Variants of a small helical binder for a bacterial AAA lid domain

The target is the lid domain of a ChlI/MoxR-type AAA protein from bacteria, and the sequence shown may be one domain of a longer protein. Everything said here about structure or binding comes from computer prediction; none of it has been measured at the bench.

Target sequence: MKVIISYPSKEEEKQIIRQNIFEPVSIDKAVISKDAILEARKVVREVYIDEKISKYIVDIVFASRFPDQFGMANLKEMIGFGASPRASINLALAARAFAFIKRRGYVIPEDIRAVCHDVLRHRIGLTYEAEANNMTSEEIVSEILNRVEVP

The site lies mostly on target helices. Its middle is greasy: V44, I89, L93, A94, A97, F98, F100, I101, V115 and V119. Around this runs a strongly basic rim of R41, R45, R86, K102, R103, H122 and R123, with D118 as an acidic exception.

The binder is a 64-residue minibinder with two interface helices. In the starting model, helix 1 sets I14, I17, A21, M22 and F25 against the greasy middle, while D20 and E24 pair with target arginines. Helix 2 brings L49, I52, F53 and A56 to the greasy middle, and E38, E41 and D42 to the basic rim.

Starting design: SKRREERREILRIIFAIAMDAMEEFLEYAREGGGTPEEIEEDEETFEALARIFEEAAEELLEEE

Predicted complex (target, then binder):
């Protein structure tokens, strides 16, 4: 039997969750409070990032600006501008959120790699030489991930 | 099954909490005086991550 039900819009779903936070230990799924929502936000922000992971994040972003310092001198003429320090902040937040979804209290390198393309591809500007060679920001992110030492 | 359906609802909530934390950061960044270009970059990041986060949540359903 196939049941076709209209799904809530993305906005309706977000509102339901903002107003209603489910606690896994609670058996009452309808009991959600503002305080639970605020605590859930804090949990994501408190996902642990070890010093070596922090360095990895920074190195990835730095490689987009200074590729020659990471053994990628060939990319120096392909990158018009690299990602700013804001990208490091976004990468850390995205990785924490990804780890939270995976139900871990800490970030591992795989979390960084999982979100890296989506954080960085739009923050790296290409030169005309890169475009002439059909190089994309996606390929640049891939090369960075291949060259930066994984902790 | 009912157990799988409950698990899916829990994972949807976990996904939405993760997305909400990112949205709160975006609101804070806007109020913190980021340039229009910096804010647009952050917004594009948020939009790009939604699919990845949804896929990660769905994978947890498959791990039962």
């Amino acid at each position: 039997m196939k049941v076709i039900i209209s799904y809530p819009s993305k906005e309706e779903e977000k509102q339901i969750i903002r107003q209603n936070i489910f606690e896994p230990v609670s058996i009452d799924k309808a009991v959600i409070s503002k305080d639970a929502i605020l605590e859930a936000r804090k949990v994501v922000r408190e996902v642990y990032i070890d010093e070596k992971i922090s360095k990895y994040i920074v190195d990835i972003v730095f490689a987009s600006r200074f590729p020659d310092q990471f053994g990628m001198a060939n990319l120096k003429e392909m990158i018009g501008f690299g990602a700013s320090p804001r990208a490091s902040i976004n990468l850390a937040l995205a990785a924490r959120a990804f780890a939270f979804i995976k139900r871990r209290g800490y970030v591992i390198p795989e979390d960084i790699r999982a979100v890296c393309h989506d954080v960085l591809r739009h923050r790296i500007g290409l030169t005309y030489e890169a475009e002439a060679n059909n190089m994309t920001s996606e390929e640049i992110v891939s090369e960075i991930l291949n060259r930066v030492e994984v902790p | 099954s009912k157990r799988r359906e409950e698990r899916r609802e829990i994972l949807r909530i976990i996904f939405a909490i993760a997305m909400d934390a990112m949205e709160e950061f975006l609101e804070y960044a806007r109020e913190g005086g980021g340039t229009p270009e910096e804010i647009e970059e952050d917004e594009e990041t948020f939009e790009a991550l939604a699919r990845i986060f949804e896929e990660a949540a769905e994978e947890l359903l498959e791990e039962e």

Each variant below is compared with the working design, the best found up to that point.

What happens with E6W+F53M, one change on helix 1 and one on helix 2? The variant ranks far worse, and the working design stays as it is. E6 has no steady contact with the target, but F53 sits among A94, A97, F98 and I101. With both changes the model no longer settles on a reliable placement, so the new contacts can't be read. Methionine is greasy but lacks the aromatic ring, which may matter here, though E6W could share the blame.

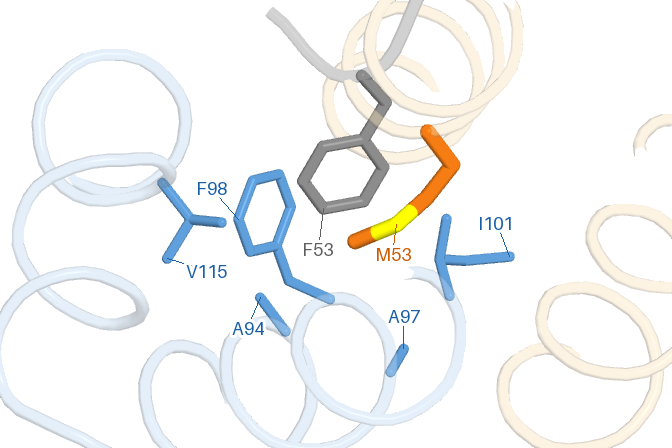
Close-up of F53M with target residues A94, A97, F98, I101 and V115; the old side chain is gray, the new one orange and the target's residues blue. Here and below, any dashes link polar atoms that lie close in one sampled model; the discussion ignores those that don't recur across predictions.

Now take A16W+E24R, both on helix 1. How does the pair fare? It is predicted to bind far worse, and it is not kept. A16 makes no steady contact, whereas E24 forms salt bridges with the target's R41 and R45. Arginine would put positive charge beside positive charge, a likely source of trouble. Still, the pair leaves no dependable pose, and the two changes are not separated.

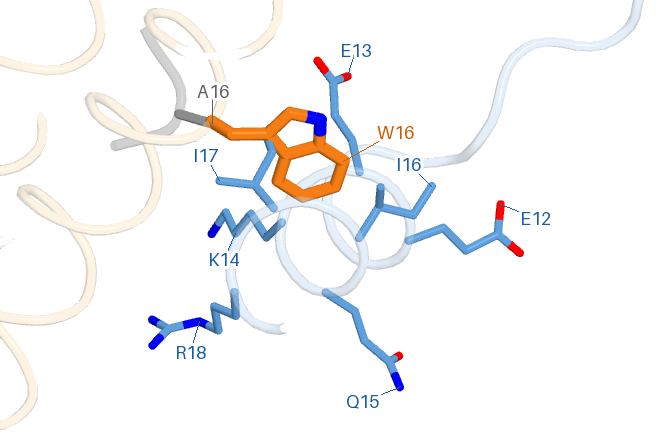
Close-up of A16W, with the variant laid onto the earlier design's pose and target residues E12 to R18 drawn.

What does E64Q do, at the very end of the chain? It ranks about level with the working design, which is left unchanged. Neither glutamate nor glutamine touches the target steadily there. A few small contacts appear elsewhere, such as M22 against A94, but they bring no predicted gain. Removing a charge this far from the target probably has little to act on.

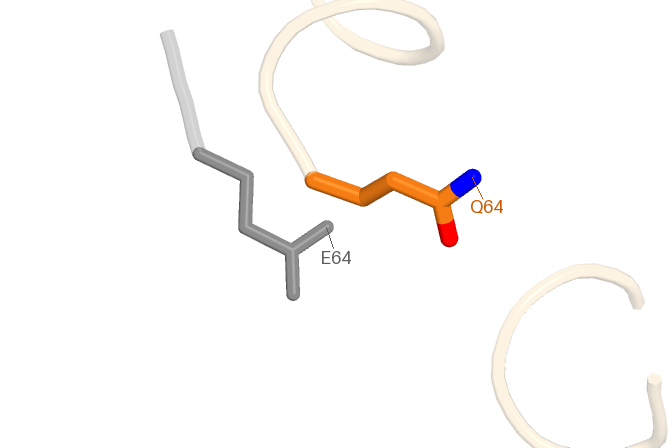
Close-up of E64Q, where no target residue is close enough to be drawn.

How about G34P+L49I, with G34 in the loop between the helices and L49 on helix 2? Binding is predicted to be far worse, and neither change is carried forward. G34 only grazes R86, while L49 lies against A94 and V115. Isoleucine is as greasy as leucine but branches differently, so shape rather than polarity could be at issue. The loop proline is an equally open suspect, and the variant has no trustworthy pose to settle it.

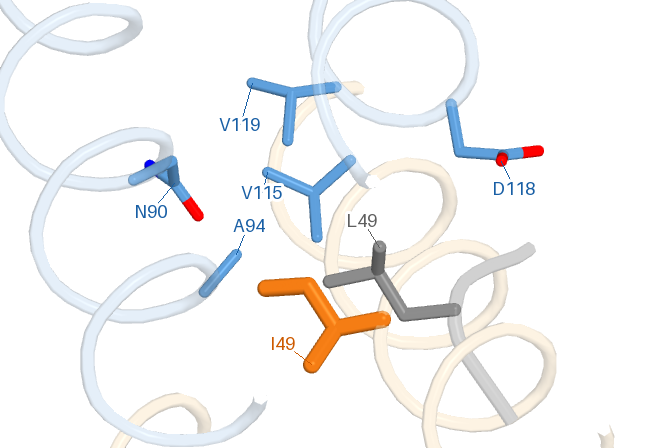
Close-up of L49I, with the variant laid onto the earlier design's pose and target residues N90, A94, V115, D118 and V119 drawn.

Does A21S, a small change in the middle of helix 1, matter? The variant ranks about the same, so the working design stands. Alanine and serine both rest against V44. The binder moves somewhat in the model, and L60 gains a contact with I101. Serine is only slightly larger than alanine, which may be why the site accepts it despite its polarity.

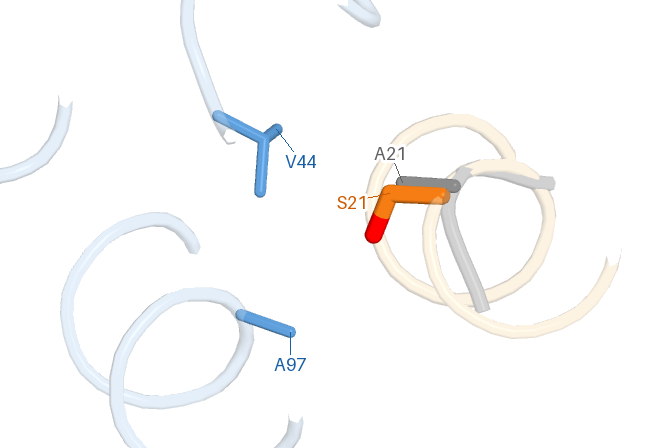
Close-up of A21S, with the old binder laid onto the new pose and target residues V44 and A97 drawn.

What of F15A+E44S, one change on each helix? The pair ranks worse and is dropped. F15 only brushes I101, and so does alanine; E44 and its serine replacement both touch H122. The pose shifts, and A21 and M22 even pick up contacts with R41 and A94. The contacts therefore don't explain the result. Serine does remove a negative charge near a basic rim, but that is only a possible factor.

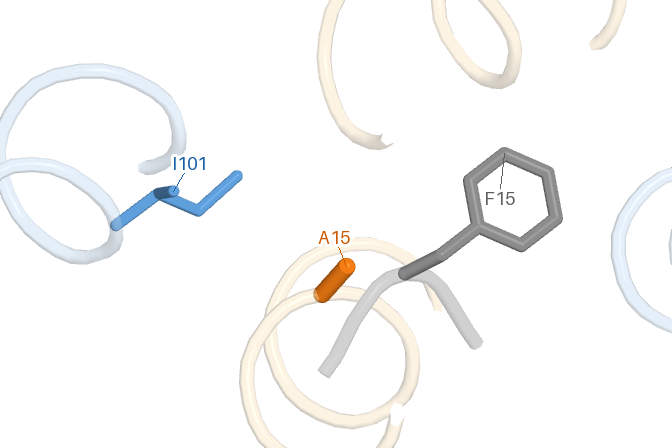
Close-up of F15A with target residue I101.

Consider R12A+E38S. R12 is on helix 1 and E38 at the start of helix 2; what is the effect? The variant is predicted to diminish binding, and the working design remains. R12 has no steady partner on the target, but E38 forms a salt bridge with R86. Serine is uncharged and can't replace that bridge, a plausible cost. No reliable pose emerges, so the share owed to each change is unknown.

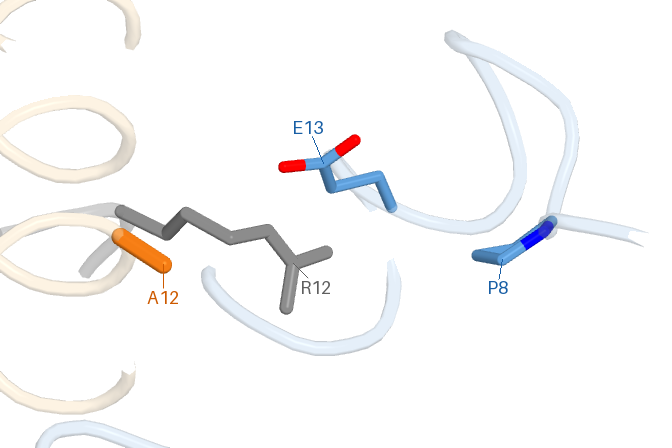
Close-up of R12A, with the variant laid onto the earlier design's pose and target residues P8 and E13 drawn.

What if a proline enters the middle of helix 1, as A18P? It ranks worse, and the alanine stays. A18 is a small residue lying against I101. Here the change is tested alone, and the model loses its confident placement. Proline has no backbone N-H to give to a helix's hydrogen bonding, so a disturbed helix is the likely reason.

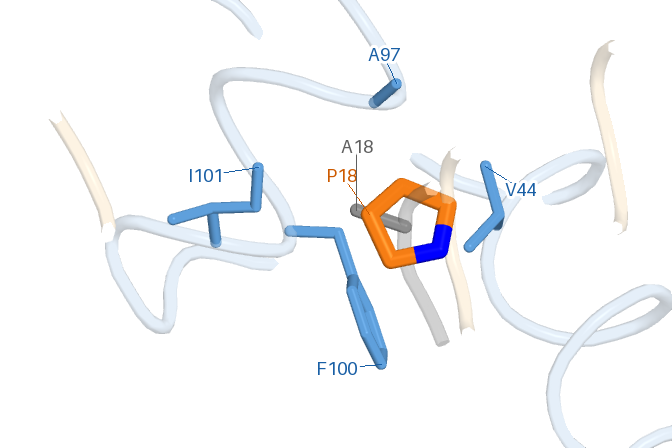
Close-up of A18P with target residues V44, A97, F100 and I101.

Next is A21V+T45S, a larger greasy residue on helix 1 and a smaller polar one on helix 2. Does the exchange pay? It is predicted to bind worse and is not adopted. V21 still touches V44, as A21 does. S45 keeps its hydrogen bonds to H122 and R123 and adds one to the backbone of V119, but loses the packing against V119 and a backbone hydrogen bond to H122. Threonine's extra methyl may be worth having, though A21V is not ruled out as the cause.

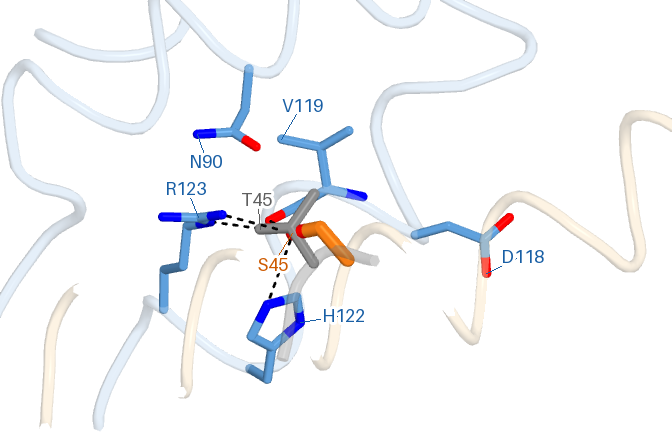
Close-up of T45S with target residues N90, D118, V119, H122 and R123.

What about I52T, which puts a polar residue on helix 2 beside F98 and D118? It ranks far better, and T52 becomes part of the working design. I52 touches both target residues through packing alone. T52 keeps its contact with F98 and forms a hydrogen bond to D118, while the pose shifts and M22 reaches A94. Because this is a single change, the gain belongs to it; matching a polar group to D118 is the likely reason.

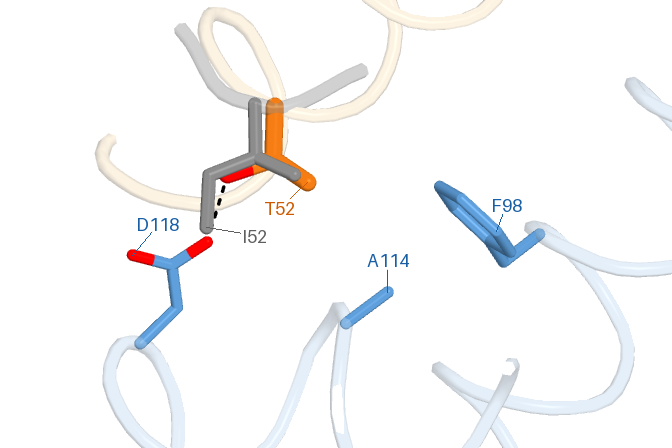
Close-up of I52T with target residues F98, A114 and D118.

With T52 in place, how does F15A+E41R do? It ranks far worse, and both changes are left out. E41 forms a salt bridge with R123 and backbone hydrogen bonds to H122 and R123. R41 still touches both residues and keeps some hydrogen bonding, but the salt bridge is gone. Contacts made by I14, M22 and T45 also thin out. Like charges at R123 probably hurt, although F15A is present too.

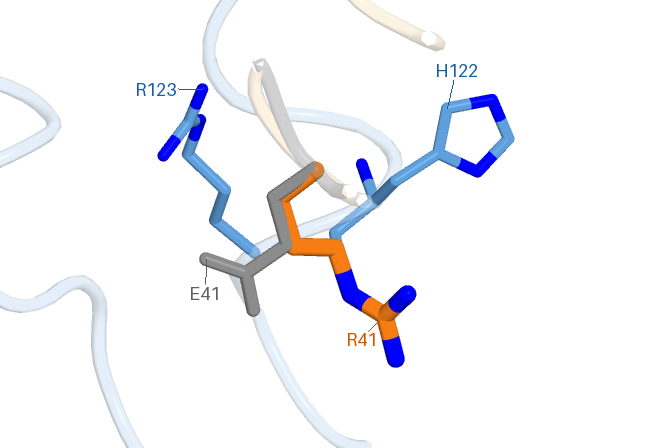
Close-up of E41R with target residues H122 and R123.

Then I13Y+F53D: what becomes of it, with I13 on helix 1 near I32 and F53 on helix 2 in the greasy middle? The pair is predicted to bind far worse and is discarded. F53 rests against A94, A97, F98 and I101, and aspartate would set a negative charge among those greasy neighbors, which is likely unfavorable. The model finds no dependable pose, and I13Y may contribute.

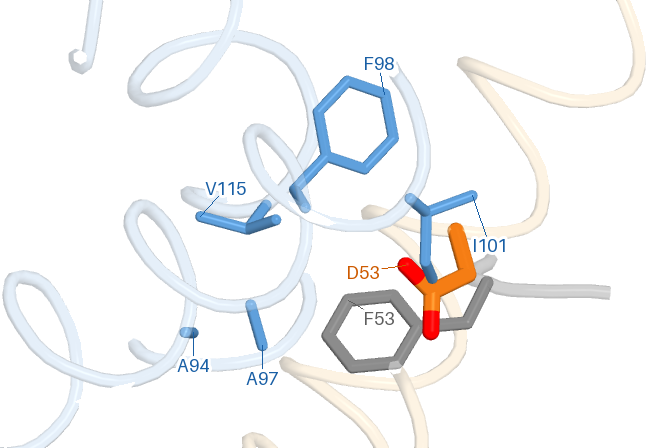
Close-up of F53D, with the variant laid onto the earlier design's pose and target residues A94, A97, F98, I101 and V115 drawn.

Can F15Y+Y28D matter, when neither helix 1 position has a steady contact with the target? It ranks better, and both changes join the working design. Y15 and D28 make no steady contact either, so the interface offers no explanation. The two are never tested apart, and the gain can't be assigned to one of them.

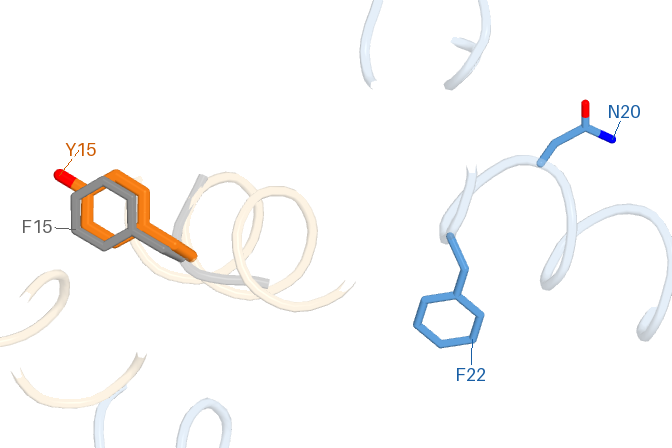
Close-up of F15Y with target residues N20 and F22.

What follows from I14V+A57G, which trims one side chain on each helix? The variant ranks worse, and the working design keeps I14 and A57. V14 holds on to F100 and I101 but loses R103. A57 and its glycine replacement each make only a slight contact with I101, while nearby L60 loses its own hold on that residue. Valine is one carbon shorter than isoleucine, which may account for the lost reach to R103; A57G could also play a part.

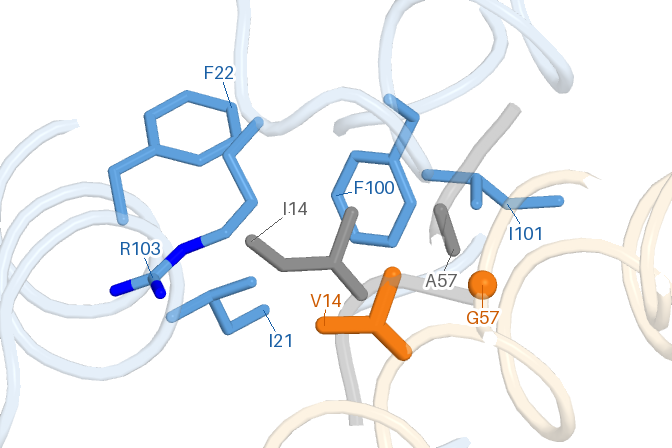
Close-up of I14V and A57G with target residues I21, F22, F100, I101 and R103.

Would a larger aromatic ring serve at F53, as in E44S+F53W? Binding is predicted to be far worse, and F53 and E44 remain. F53 sits against A97, F98 and I101, and E44 against H122. Tryptophan is aromatic and greasy but bulkier, so lack of room is a reasonable guess. The pose is again unreliable, and E44S clouds the reading.

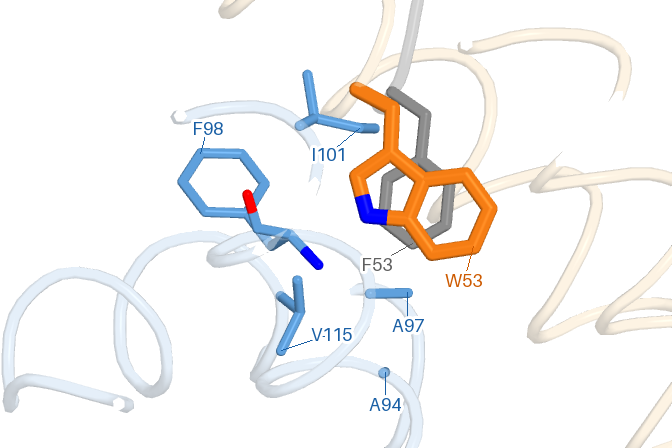
Close-up of F53W, with the variant laid onto the earlier design's pose and target residues A94, A97, F98, I101 and V115 drawn.

How does I10M+T52L turn out, with position 52 made greasy again? It ranks worse, and T52 stays. L52 keeps F98 and gains V115, but gives up the hydrogen bond to D118. F53 gains A94 while M22 loses it. I10 has no steady contact before or after. Leucine can't form a side-chain hydrogen bond, which fits the poorer prediction, with some doubt left by the I10M change.

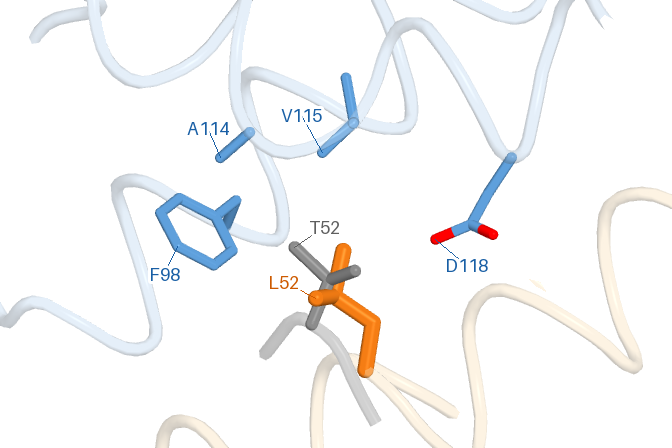
Close-up of T52L with target residues F98, A114, V115 and D118.

What does F25L+A56V do, shrinking a greasy residue on helix 1 and enlarging one on helix 2? It is predicted to boost binding, and both changes enter the working design. L25 keeps its contacts with I89, N90 and L93, and its backbone now hydrogen-bonds to R86. V56 extends from F98 to I101 and K102 as well. Two salt bridges disappear, E38 to R86 and E59 to K102. Valine's larger greasy surface may help outweigh them, but the pair is not split.

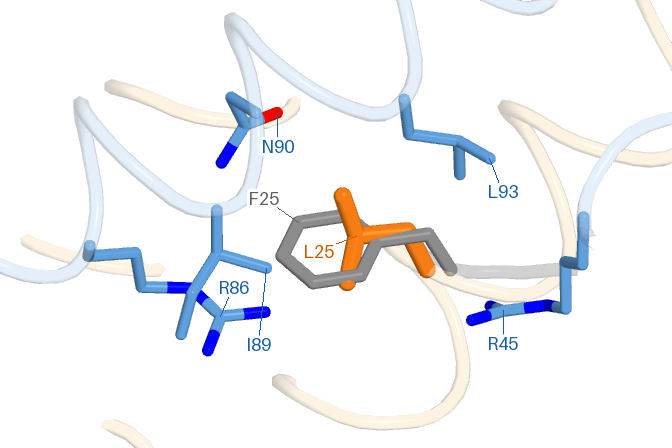
Close-up of F25L with target residues R45, R86, I89, N90 and L93.

Is I17V, a slight trim on helix 1, felt at the interface? It ranks about level, so I17 is retained. V17 still meets A40 and F100 and adds I37, while I14 gains a contact with N20. Both residues are greasy and similar in size, which probably explains the small effect.

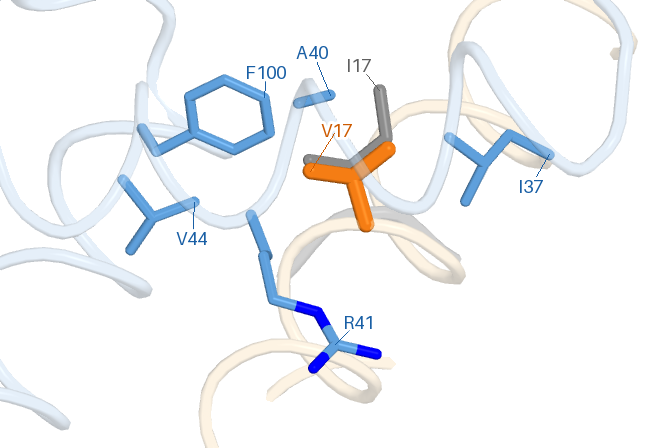
Close-up of I17V with target residues I37, A40, R41, V44 and F100.

And E9R+E44R, which reverses two charges, one on each helix? The result is about even, and the working design is unchanged. R9 comes only loosely near D28 and V31, where E9 has no steady contact. At position 44, glutamate and arginine both rest against H122. The contacts hardly change, in keeping with the flat outcome, though two opposing effects could also cancel.

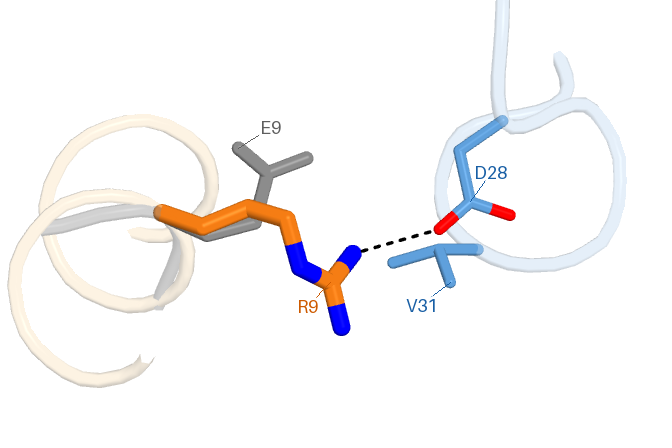
Close-up of E9R, with the old binder laid onto the new pose and target residues D28 and V31 drawn.

The best design of the series is the start plus F15Y, Y28D, F25L, I52T and A56V. It ranks far better than the start, with a confidently predicted interface.

Final design: SKRREERREILRIIYAIAMDAMEELLEDAREGGGTPEEIEEDEETFEALARTFEEVAEELLEEE

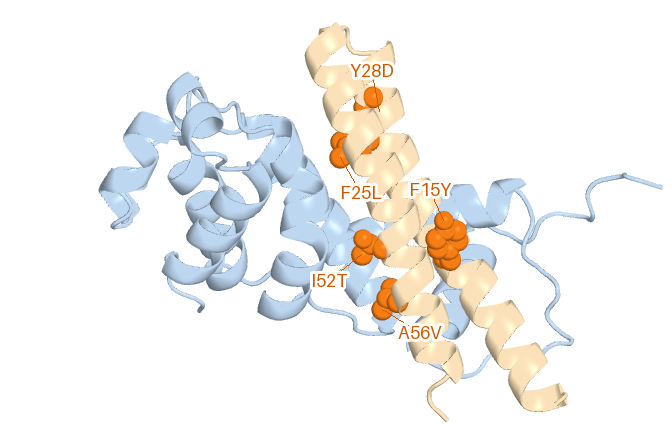
The whole final complex, with the target pale blue, the binder pale orange and the side chains that differ from the start shown as orange spheres.

What, then, does this target want from a binder? The predictions favor a greasy core edged with negative charge. F53 is central, against A97, F98 and I101: methionine, aspartate and tryptophan all rank far worse there, though each arrives with a second change. Around it, I14, I17, M22, L25, L49 and V56 supply greasy contacts. Position 17 accepts valine; replacements at 14 and 49 appear only in losing pairs, so their exact needs are less certain.

Position 52 gives the clearest lesson. Threonine, touching F98 and hydrogen-bonding to D118, beats isoleucine when tested alone, and leucine falls behind in a pair. A side chain that is part greasy and part polar seems to suit that spot.

Toward the basic rim, the predictions favor acids at D20, E24, E41 and D42, facing R41, R45, R86 and R123. Arginine at 24 or 41 goes with far worse ranking, each time with a partner change. Not every charge counts equally: E38 loses its salt bridge in a variant that improves, and position 44 tolerates arginine in a pair that ranks level. T45 is best left as threonine for now, on evidence from one pair.

Small residues suit positions 18 and 21, where serine is tolerated at 21. What to avoid is proline within helix 1, positive charge facing the arginines, and a charged or oversized side chain in place of F53. The gain from F15Y+Y28D is a reminder that changes away from the interface can also shift a prediction, for reasons the contacts do not show.